Engineer: The target is the multifunctional methyltransferase subunit TRM112 from Pneumocystis.

Target sequence: MKLLTANFLQCVVKKCQSNSKSYPLKFENVHIVQKTLDFNPEFLLNIISRVDWKAFILTLEELFGKVTIPYEKPELTIDEVDLLQELHKLLIETQVMEGNLICRNCNHIYPIKEGIPNFLLSEYEI

Starting minibinder: KTRKERFRQFAIQIAFKFAERNSNDFDLVKLFTEFAREAERGREDAEEFLEEIKETANESNEFVYFLLEELFEAW

Analyst: All structures and binding outcomes here are computed predictions, not measurements.

Engineer: Binder Glu70 hydrogen-bonds to the target's Thr5 and Lys2 backbone. Is Glu70Asp predicted to be beneficial, detrimental or neutral?

Analyst: Neutral, so the start remains the running best. Asp70 keeps both bonds, adds a salt bridge to Lys2 and touches target Met1. The binder also sits differently, which may offset those gains.

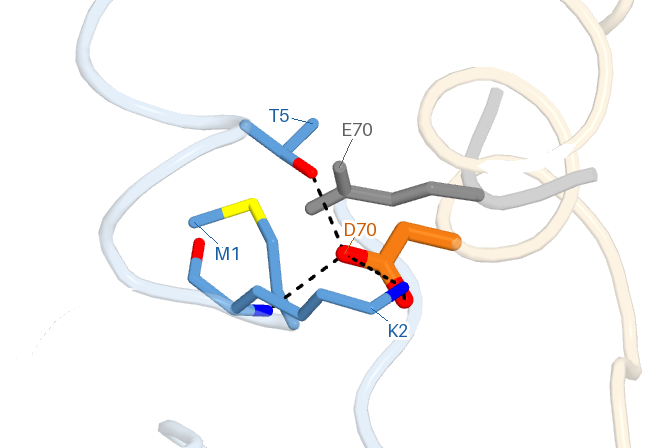
Glu70Asp near Met1, Lys2 and Thr5, with the old binder overlaid on the new pose (old side chain gray, new orange, target blue). Each close-up shows one of several predicted models, with close polar atoms joined by dashes; some don't hold up in repeat predictions, and the text doesn't count them.

Engineer: If Glu70His were built instead, would it be expected to outbind the running best?

Analyst: Probably not; they'd be even. His70 only rests against target Lys2, suggesting those hydrogen bonds are dispensable here.

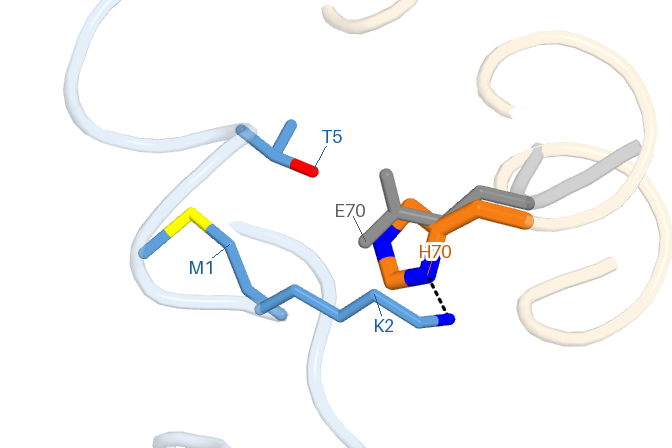
Glu70His beside target Met1, Lys2 and Thr5.

Engineer: Binder Arg21 hydrogen-bonds to target Asn7, Tyr23 and Arg50, while binder Phe63 contacts target Leu4, Phe8, Phe43, Ile47 and Arg50. Does Arg21Lys+Phe63His tighten or loosen predicted binding?

Analyst: It loosens it greatly, and the binder cannot be placed reliably. Lysine offers fewer hydrogen bonds and histidine is more polar, so either could be responsible.

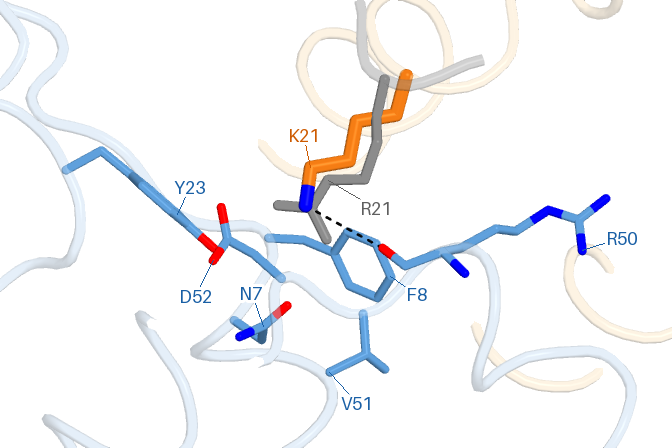
Arg21Lys with target Asn7, Phe8, Tyr23 and Arg50.

Engineer: Binder Lys1 grazes target Leu120, and binder Lys17 meets target Phe8 and Tyr23 while hydrogen-bonding to Gln10. How would you label Lys1Gln+Lys17Arg?

Analyst: Beneficial in the prediction, and it becomes the running best. Gln1 makes no lasting contact, while Arg17 lies against Phe8 and Gln10, keeping the hydrogen bond. Its broad guanidinium group may fit better, though neither mutation is isolated.

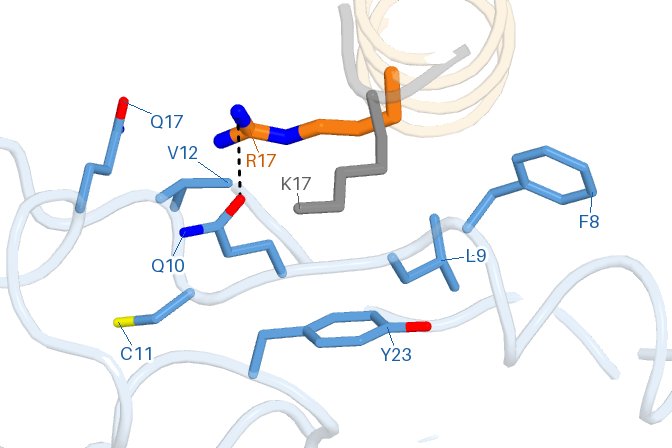
Lys17Arg with target Phe8, Gln10 and Tyr23.

Engineer: From there, take that Arg17 and binder Leu67, which brushes target Thr5. Would Arg17Asp+Leu67Ile beat the running best?

Analyst: Probably not; it is predicted to fall short. Asp17 bonds to the target's Gln10 backbone but leaves Phe8, and Ile67 has no consistent partner. Lost packing may explain the drop.

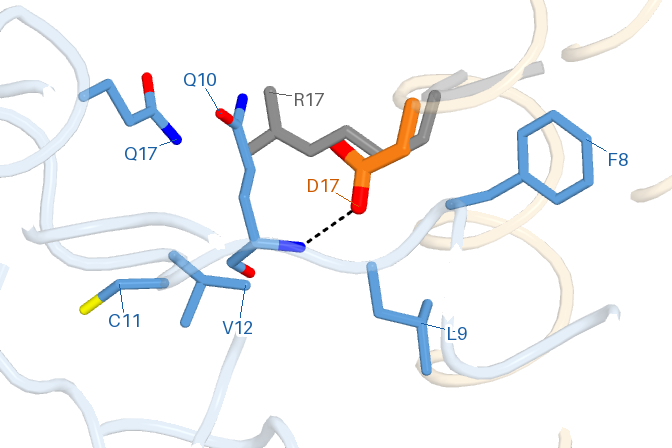
Arg17Asp near target Phe8 and Gln10.

Engineer: Binder Arg6 leans on target Asn118. Is modelled binding tighter or looser with Arg6Leu?

Analyst: Much looser. Leu6 still meets Asn118 and adds target Leu120, so the contacts don't explain it.

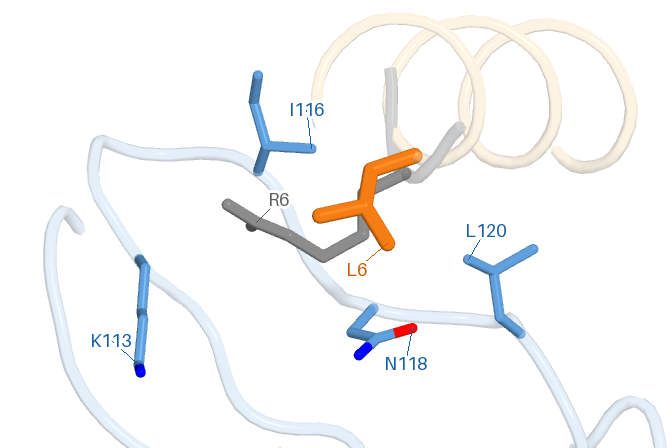
Arg6Leu beside target Ile116, Asn118 and Leu120.

Engineer: Binder Phe10 nestles among target Met1, Thr5, Leu9, Ile116, Pro117 and Phe119. Is Phe10Met beneficial, detrimental or neutral?

Analyst: Strongly detrimental, as predicted binding goes, with no trustworthy placement. This largely hydrophobic pocket probably needs a rigid ring that flexible methionine cannot mimic.

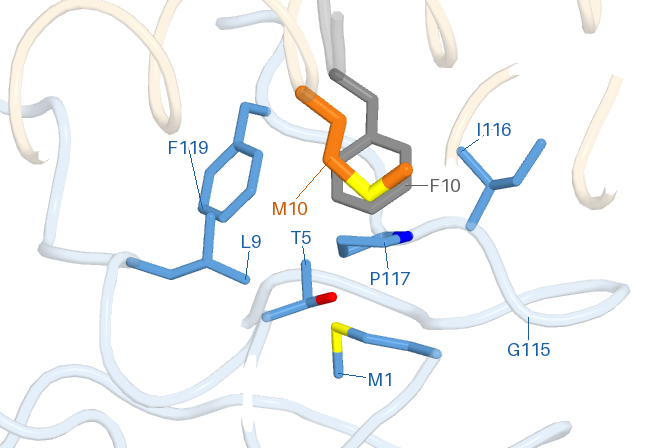
Phe10Met among target Met1, Leu9, Ile116 and Phe119.

Engineer: Return to the binder's Arg21, with its hydrogen bonds, and Leu67, near target Thr5. Would Arg21Glu+Leu67Phe bind better?

Analyst: It is expected to fall far short. Phe67 gains packing against target Leu4, Thr5 and Phe8, but Glu21 only skims Phe8 and Arg50, and binder Glu59 loses its bond to target Asn46. The missing hydrogen bonds likely outweigh the packing.

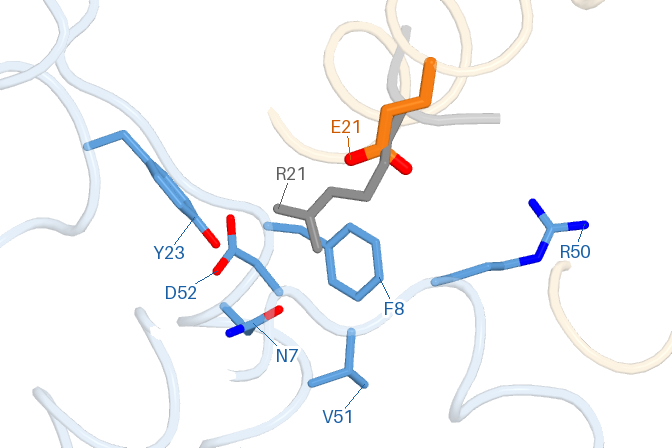
Arg21Glu with target Asn7, Phe8, Tyr23 and Arg50.

Engineer: Binder Phe18 lies against target Phe8 and Arg50. Does Phe18Leu tighten or loosen predicted binding?

Analyst: Seemingly neither, so Phe18 stays. Leu18 retains only Phe8, whose backbone gains a hydrogen bond from binder Arg17. A smaller hydrophobic residue apparently suffices.

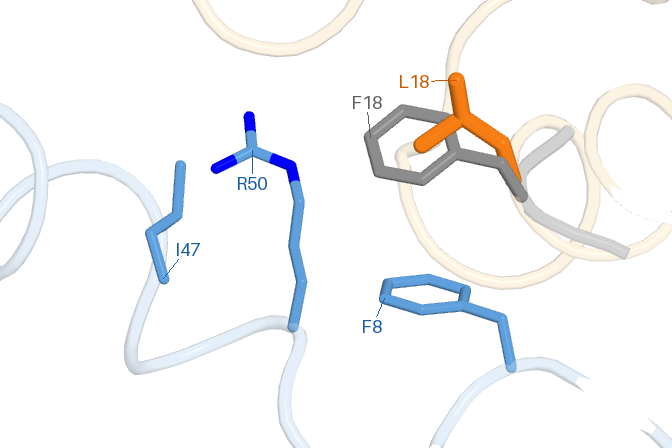
Phe18Leu near target Phe8, Ile47 and Arg50.

Engineer: Binder Glu70 still bonds to the target's Thr5 and Lys2 backbone. Which label fits Glu70Asp with Lys1Gln+Lys17Arg in place?

Analyst: Beneficial, by the prediction, making this variant the running best. Asp70 keeps the Thr5 bond and trades the backbone bond for a salt bridge to Lys2, while binder Ala74 leaves target Ile116. The shorter acid may pair better with the lysine, but its earlier tie suggests the benefit depends on the surrounding sequence or pose.

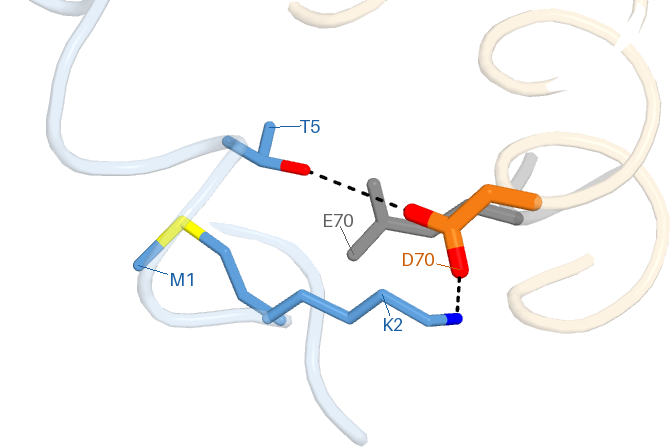
Glu70Asp beside target Met1, Lys2 and Thr5.

Engineer: The binder's Asn22 touches target Arg50, and its Ser60 just reaches it. Would Asn22Glu+Ser60Asp outdo the running best?

Analyst: Probably not; computed binding is far weaker. Both acids form salt bridges with Arg50, and binder Leu67 gains target Leu4, so the contacts give no clear cause. Crowding two negative charges together may be costly.

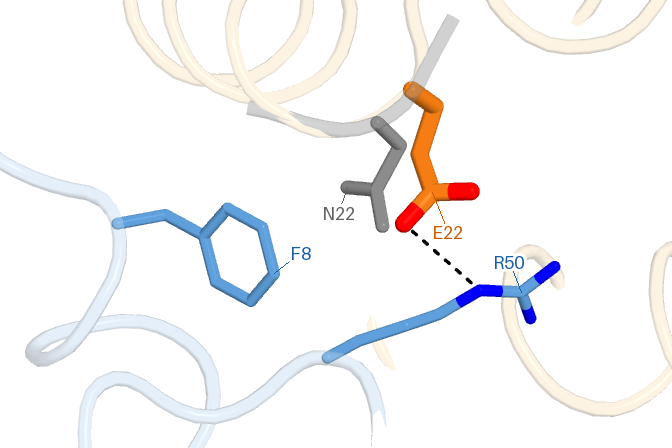
Asn22Glu near target Phe8 and Arg50.

Engineer: The binder's Phe10 fills its pocket, and its Asp70 holds target Lys2 and Thr5. Does Phe10Trp+Asp70Tyr tighten or loosen binding?

Analyst: It loosens it sharply in the prediction, leaving no dependable pose. Tryptophan may overfill the pocket and tyrosine cannot form the salt bridge, but their effects can't be separated.

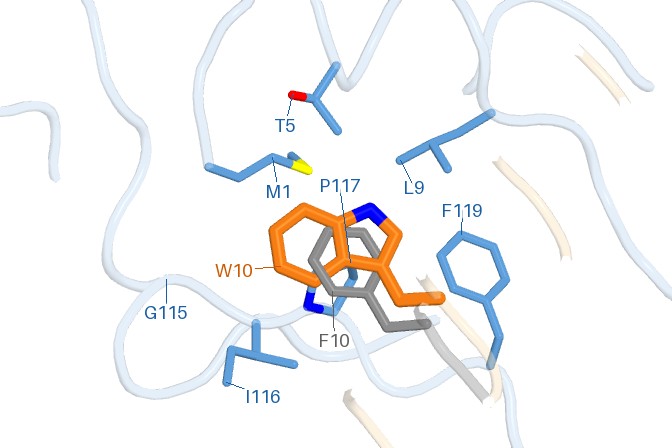
Phe10Trp among target Met1, Leu9, Ile116 and Phe119.

Engineer: In a binder loop, Glu59 hydrogen-bonds through its backbone to target Asn46. What label does Glu59Lys get?

Analyst: It is predicted to be highly detrimental. Lys59 has no stable contact, although the binder's Leu67 and Ala74 gain target Phe8 and Ile116, respectively. Since the lost bond uses the backbone, the charge reversal may act by shifting the loop.

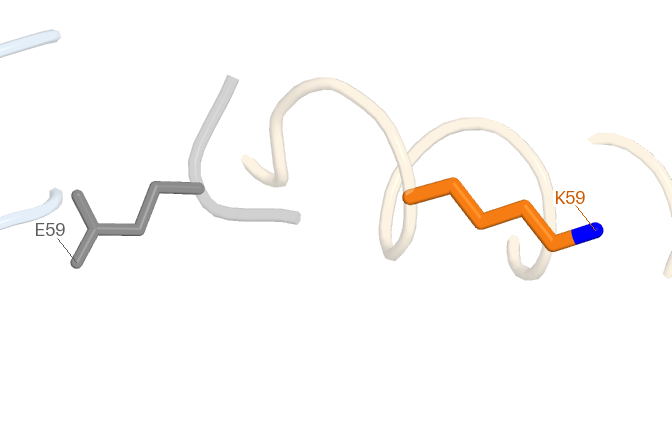
Glu59Lys, with the old binder overlaid on the new pose and no target residue near enough to draw.

Engineer: Binder Arg21 touches target Phe8 as well as making its hydrogen bonds. Would Arg21Met alone beat the running best?

Analyst: It is expected to trail badly. Met21 scarcely reaches target Phe8 and Arg50, and other contacts along the first helix rearrange. As a single mutation, this points to arginine's hydrogen-bonding tip as the important feature.

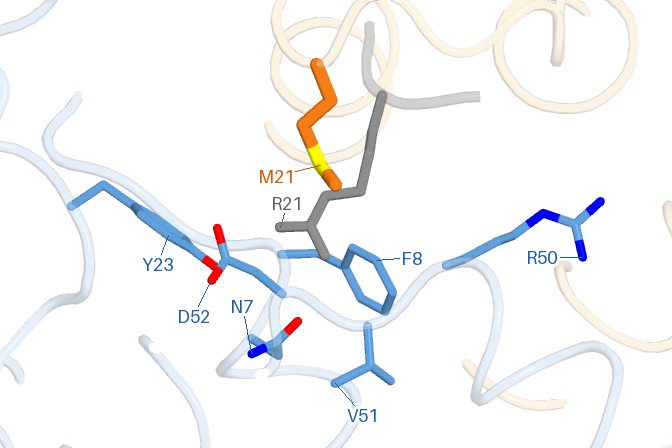
Arg21Met with target Asn7, Phe8, Tyr23 and Arg50.

Engineer: Binder Glu73 lightly contacts target Lys2. Is predicted binding tightened or loosened by Glu73Arg?

Analyst: Greatly loosened. Arg73 grazes target Leu37, and despite new contacts elsewhere, binder Phe63 loses target Leu4. A positive charge near Lys2 may be unwelcome.

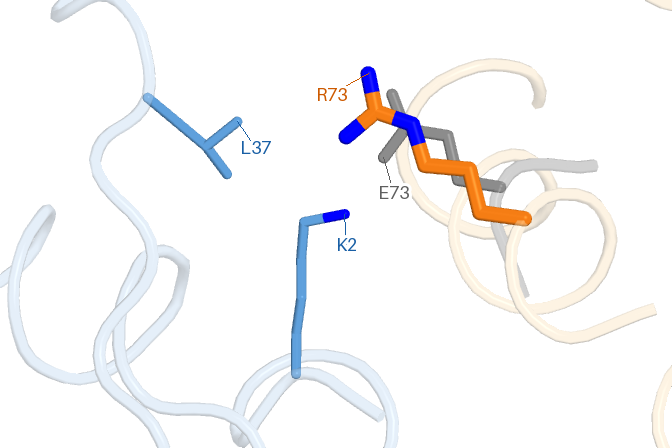
Glu73Arg near target Lys2 and Leu37.

Engineer: Binder Arg3 forms a salt bridge with target Glu114, and binder Phe66 sits against target Lys2, Leu4, Phe43 and Ile92. Is Arg3Phe+Phe66Trp beneficial, detrimental or neutral?

Analyst: Very detrimental, as modelled. Phe3 exchanges the salt bridge for contact with target Ile116, and Trp66 meets target Asn40, Phe43 and Ile92. Among other shifts, binder Phe63 loses target Leu4 and Phe8. Either the lost charge or the bulkier ring could be to blame.

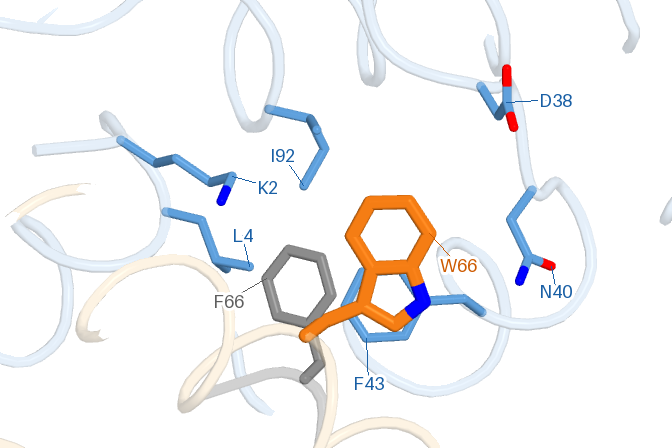
Phe66Trp among target Leu4, Asn40, Phe43 and Ile92.

Engineer: Binder Gln9 rests on target Phe119 and Leu120, and binder Asn22 on target Arg50. Would Gln9Ser+Asn22His bind better than the running best?

Analyst: Probably not; it is predicted to be far weaker. Both positions keep their partners, leaving the loss unexplained.

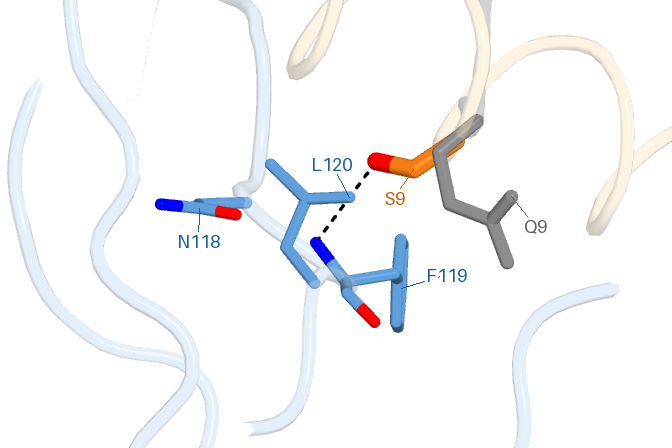
Gln9Ser beside target Asn118, Phe119 and Leu120.

Engineer: Which design is best overall?

Analyst: The one carrying Lys1Gln+Lys17Arg+Glu70Asp, predicted to bind far better than the start. In its confidently modelled interface, binder Gln1 also hydrogen-bonds to target Asn118 and touches Leu120.

Final sequence: QTRKERFRQFAIQIAFRFAERNSNDFDLVKLFTEFAREAERGREDAEEFLEEIKETANESNEFVYFLLEDLFEAW

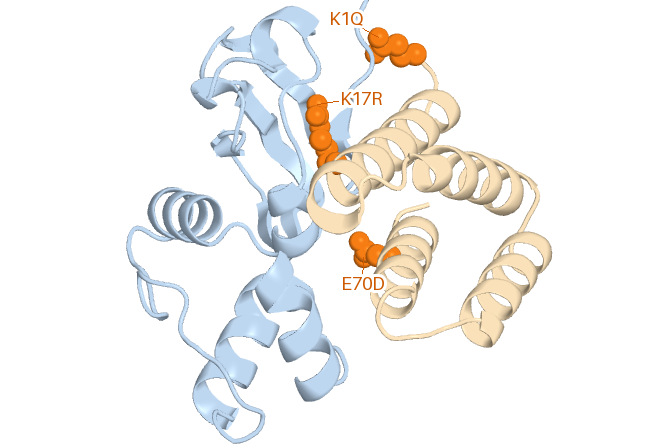
The final complex, target pale blue and binder pale orange, with side chains that differ from the start as orange spheres.

Engineer: What does this target want from a binder?

Analyst: On the binder's first helix, the predictions favor Phe10 in the hydrophobic pocket, Arg21 bonding to target Asn7, Tyr23 and the Arg50 backbone, and Arg6 beside target Asn118. A long, positive side chain seems to suit position 17, while position 18 tolerates leucine.

On the fourth helix, they appear to favor Phe63 and Phe66 on the hydrophobic surface around target Leu4, though neither is changed alone. Binder position 70 is more forgiving, with aspartate helping beside target Lys2 in one background.

They disfavor turning the binder's Glu59 or Glu73 positive, and the variants that enlarge its buried rings or crowd acids around target Arg50. Extra contacts alone do not ensure better predicted binding.